# Mutating a minibinder against a PIN domain protein

The starting design is a 74-residue helical minibinder aimed at a PIN domain-containing protein from Pseudomonadota.

Starting design: MRRERARYLGLLEEALERVERAIRSLPPGSLRSLRAKVTLDLIRGVLRDFDDLDDDEIRREYREVRRRVRRILR

Target, possibly one domain of the protein: MSSFKIVVRKRRVTDRVIVLDASAVVAAFFDEPGADTVAEQMSGALMSAVNYAEVVAKLVDRGIPDSQILEVMAQLDVEVVPADRDQATIAGLLRAETRAAGLSLGDRSCLALAINRRGVALTMDRAWASLQLDVEILVAR

The binder's second helix lays L31, L34 and V38 against a hydrophobic patch around target F29 and F30. Nearby, binder arginines from helices 2 and 3 pair with target D31.

No experiment stands behind these structures or binding outcomes; all are predictions. Each design is made from, and compared with, the best so far, called the template.

## Design 1: R68M

Binder R68, in helix 3, hydrogen-bonds to the backbone of target F30. Is predicted binding lower or higher after R68M?

Result: Higher, and this becomes the template. M68 packs against target F30, and the pose shifts, moving binder L31 from target F29 to A28 and A39. A flexible nonpolar side chain probably suits the aromatic F30 better.

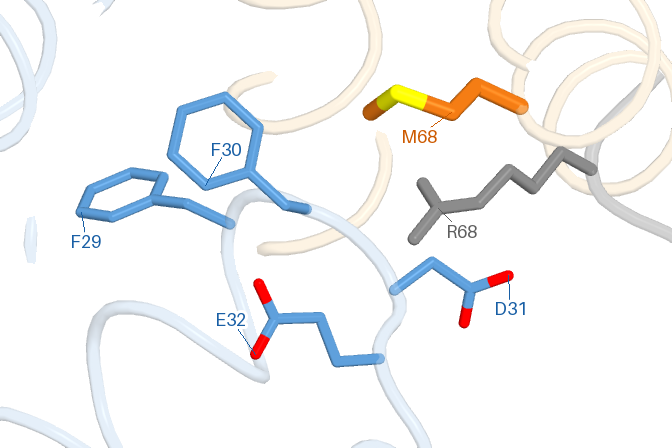
R68M beside target F29, F30 and D31, with the old side chain gray, the new one orange and target residues blue. Each close-up shows one of several predicted models, with close polar atoms joined by dashes; some don't hold up in repeat predictions, and the text doesn't count them.

## Design 2: R67E

Binder R67, in helix 3, hydrogen-bonds to the target backbone at F30 and D31 and forms a salt bridge with D31. Is R67E predicted to raise, lower or preserve binding?

Result: It lowers it sharply, and the template stays. No reliable pose emerges. Glutamate cannot donate those hydrogen bonds and probably repels target D31.

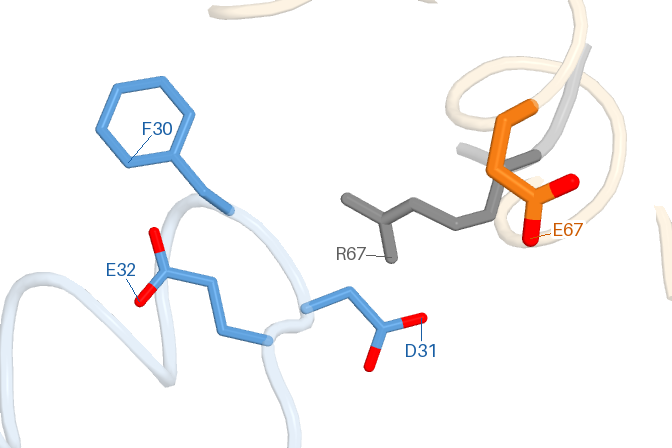
R67E near target F30, D31 and E32.

## Design 3: R35D

Binder R35, in helix 2, hydrogen-bonds to the backbone of target A28, touches F29 and pairs with D31. With R35D, is the binder expected to become less sticky?

Result: Yes, far less, so the mutation is dropped. The binder cannot be placed with confidence. Aspartate likely brings a repelling charge toward target D31 while giving up arginine's reach.

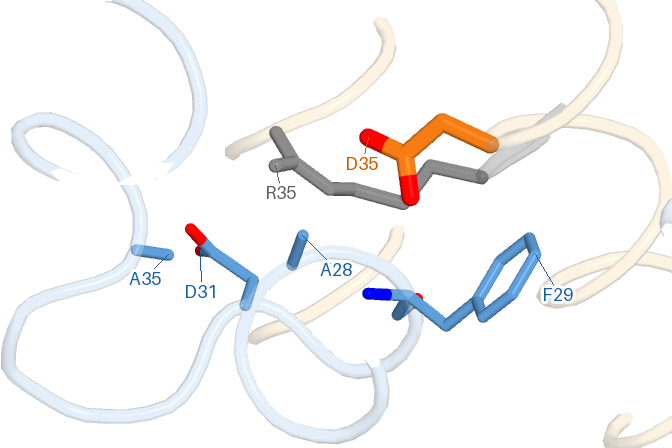
R35D laid onto the template's pose, near target A28, F29 and D31.

## Design 4: S33N/D41S

In helix 2, binder S33 has no steady contact, while D41 lies against target I64, P65 and Q68, hydrogen-bonding to Q68. How is S33N/D41S predicted to fare against the template?

Result: It fares better, and both mutations carry forward. N33 grazes target Q75, S41 keeps the I64 contact, and binder V38 reaches target V72. Removing a charge beside hydrophobic I64 may help, but neither mutation can be credited alone.

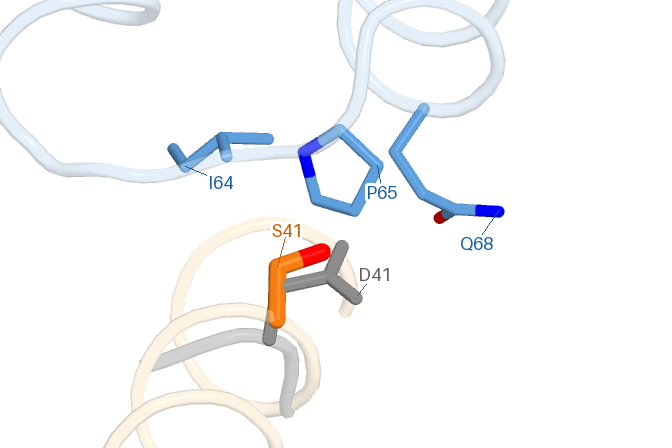
D41S beside target I64, P65 and Q68.

## Design 5: L34F

Binder L34, in helix 2, nestles among target F29, V72, Q75 and L76. Is computed binding lower or higher after L34F?

Result: Much lower, so leucine stays. The variant has no dependable pose. A rigid aromatic ring, although hydrophobic, may be the wrong shape for this hollow.

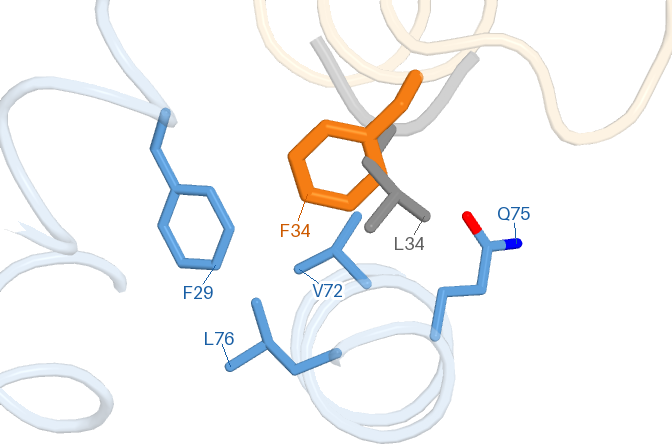
L34F among target F29, V72, Q75 and L76.

## Design 6: N33L

Binder N33 only brushes target Q75. Does N33L raise, lower or preserve modelled binding?

Result: It lowers it, and asparagine stays. L33 brushes Q75 too. Binder L42 gains target I64, while binder K37 and V38 lose target V72 and F29, respectively. A polar residue plausibly suits this edge position, where leucine finds little to bury itself against.

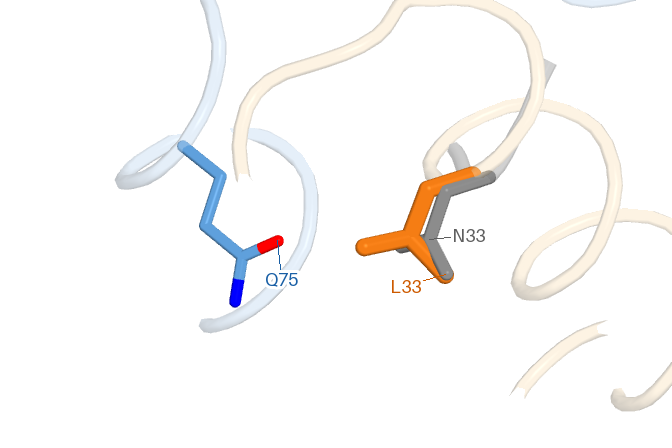
N33L beside target Q75.

## Design 7: L34K

Binder L34 sits in the mostly nonpolar hollow of target F29, V72, Q75 and L76. Is the L34K variant predicted to be less sticky?

Result: Yes, by a wide margin, and it is discarded. Its placement is uncertain. Burying lysine's charge here would probably be costly.

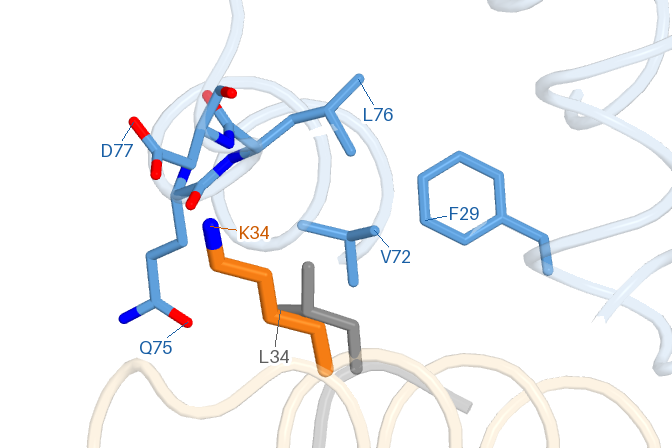
L34K laid onto the template's pose, among target F29, V72, Q75 and L76.

## Design 8: G29D

Binder G29, in the loop before helix 2, lightly touches target Q75. How does G29D fare in the predictions?

Result: It fares worse, so glycine stays. D29 finds no steady partner. New contacts form with target G63 and I64, but packing at A28 and V72 is reduced, and binder R67 loses its salt bridge. The loop may need glycine's flexibility or tolerate an acid poorly.

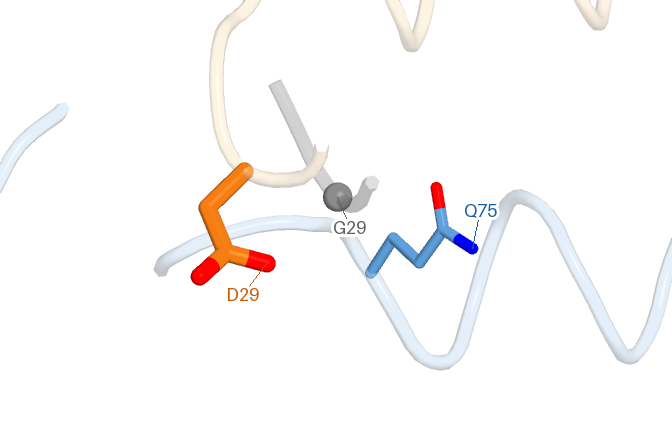
G29D near target Q75.

## Design 9: R71N

Binder R71, in helix 3, rests on target D31 and forms salt bridges with D31 and D36. Is predicted binding lower or higher after R71N?

Result: Neither; it is essentially the same, and the template keeps arginine. N71 touches and hydrogen-bonds to target D31, while binder R67 loses its salt bridge. A neutral hydrogen-bond donor apparently suffices at position 71.

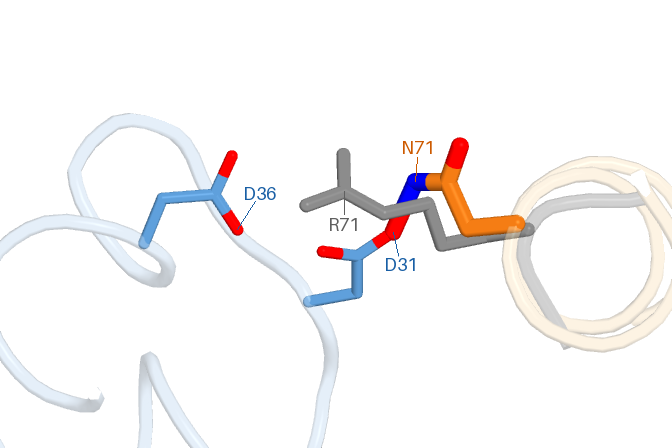
R71N near target D31 and D36.

## Design 10: L31M

Binder L31, early in helix 2, contacts target A28 and A39. Is L31M expected to raise, lower or preserve binding?

Result: It raises it, giving a new template. M31 keeps both partners and adds target F29 and M42, although binder V38 leaves target V72. The longer, flexible methionine seems to fill this hydrophobic patch more fully.

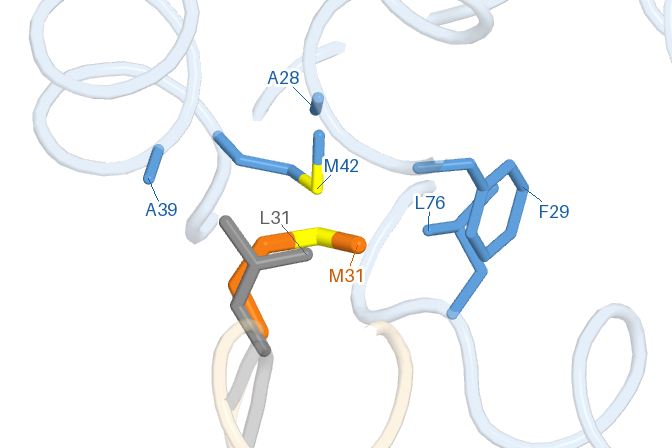
L31M among target A28, F29, A39 and M42.

## Design 11: S25R/S30T

Binder S25, in helix 1, and S30, in the following loop, make no lasting target contact. Does S25R/S30T make the modelled binder less sticky?

Result: No, about equally sticky, and neither mutation is kept. Binder M31 loses target F29, but neither new side chain engages the target, which probably explains the indifference.

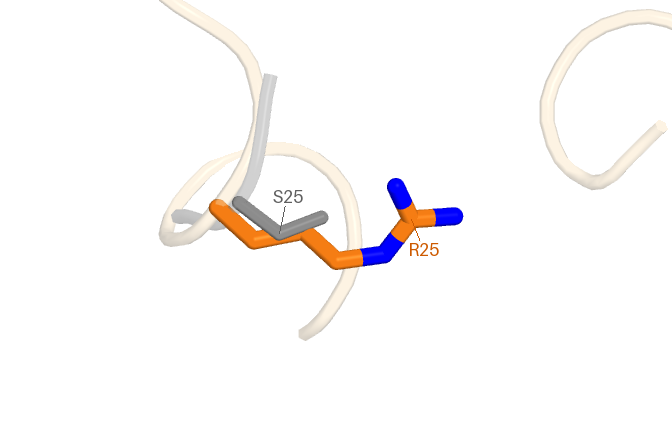
S25R, with no target residue close enough to draw.

## Design 12: R35M/R67E

Binder R35 and R67 both pair with target D31 and hydrogen-bond to the nearby target backbone. How is R35M/R67E predicted to fare?

Result: Far worse, and the template stands. M35 merely rests against target D31, and E67 has no steady partner. Binder L34, E64 and M68 lose target F29, R62 and F30, respectively. R67E was damaging alone and could explain the drop, leaving the effect of R35M unknown.

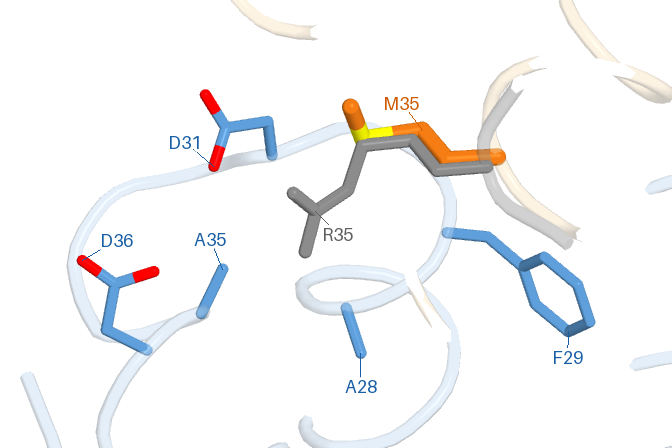
R35M near target A28, F29, D31 and D36.

## Design 13: R71F

Binder R71 bridges the acidic target residues D31 and D36. Is computed binding lower or higher after R71F?

Result: Lower, so arginine stays. F71 lies against target F30, D31 and A35. Binder R74 takes over the salt bridges, while binder R35 loses its own to D31. Since asparagine is tolerated, position 71 seems to prefer a side chain that can hydrogen-bond to the acid.

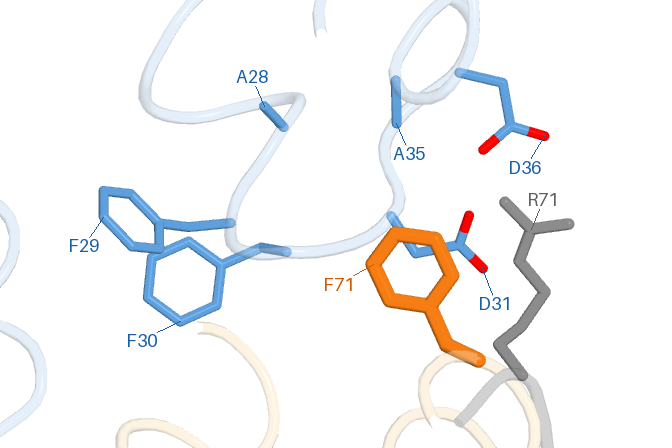
R71F near target F30, D31, A35 and D36.

## Design 14: V19I

Binder V19, in helix 1, has no regular contact with the target. Does V19I raise, lower or preserve predicted binding?

Result: It raises it, and the mutation joins the template. I19 has no steady target contact either, so the contacts do not explain the gain. Better packing within the binder is one possibility.

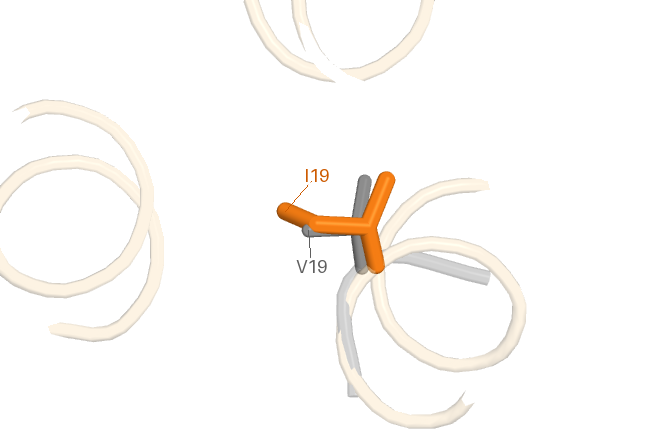
V19I, with no target residue near enough to show.

## Design 15: L34F/V38I

In helix 2, binder L34 contacts target F29, V72, Q75 and L76, while V38 contacts target F29, F30 and I64. Is L34F/V38I expected to be less sticky?

Result: Yes, far less, and both mutations are dropped. I38 keeps valine's partners, but F34 loses target V72, and binder R67 loses its salt bridge. Design 5 makes phenylalanine the likely cause; V38I is untested alone.

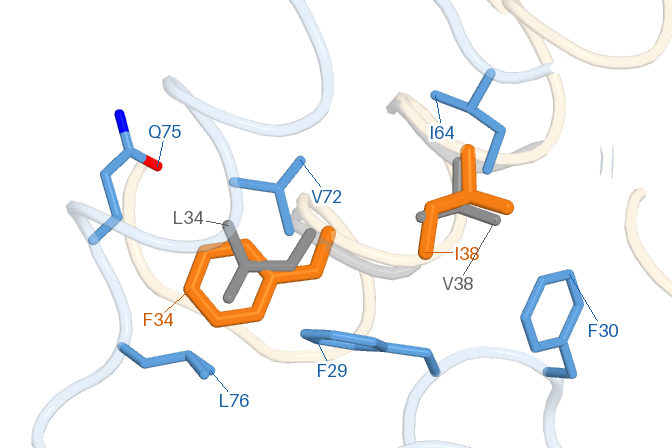
L34F/V38I against target F29, F30, I64, V72, Q75 and L76.

## Design 16: L34F

The template has acquired L31M/V19I since design 5, and its L34 still touches target F29, V72, Q75 and L76. How is L34F predicted to fare in this setting?

Result: Far worse, so the template is unchanged. F34 loses target L76, and binder M31 loses target A28, F29 and M42. The bulky ring probably pries its neighbor off the surface.

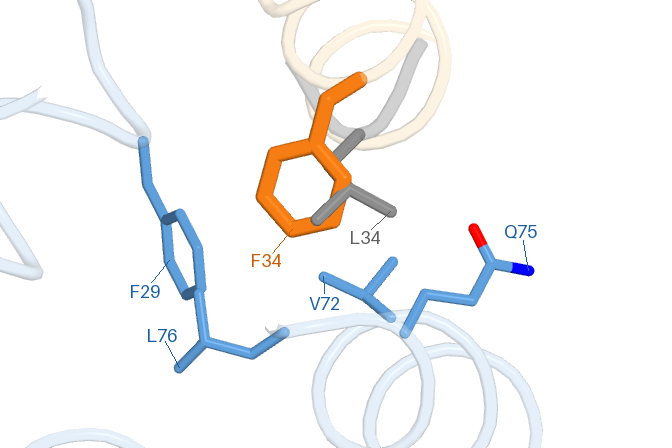
L34F beside target F29, V72, Q75 and L76.

## What the target wants

The best design is design 14, which carries V19I/L31M/S33N/D41S/R68M. It is predicted to bind far better than the start, with a confidently modelled interface.

Final design: MRRERARYLGLLEEALERIERAIRSLPPGSMRNLRAKVTLSLIRGVLRDFDDLDDDEIRREYREVRRMVRRILR

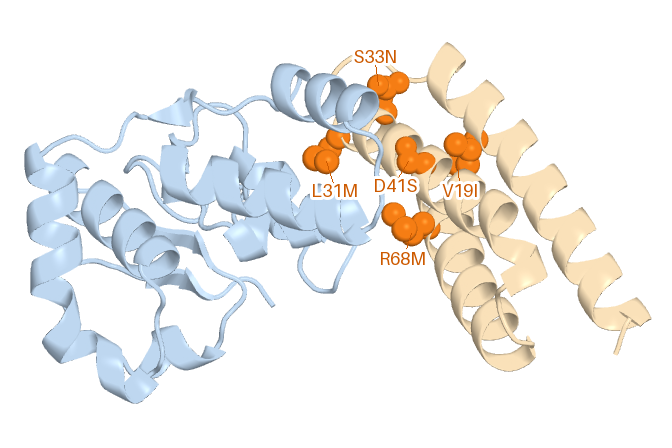
The final complex, with the target pale blue, the binder pale orange and side chains that differ from the start as orange spheres.

The predictions favor a closely fitted hydrophobic face around target F29 and F30. On the binder, that means leucine at 34 and methionines at 31 and 68, supported by V38 and L42. They also favor N33 and S41 as a pair, G29 in the loop, and I19 away from the interface.

Around target D31 and D36, they favor binder arginines at 35 and 67, with arginine or asparagine at 71. Binder K37 and E64 add salt bridges to target E71 and R62, though neither position was varied.

The predictions argue against acids at binder positions 29, 35 and 67, leucine at 33, phenylalanine at 71, and an aromatic ring or positive charge at 34.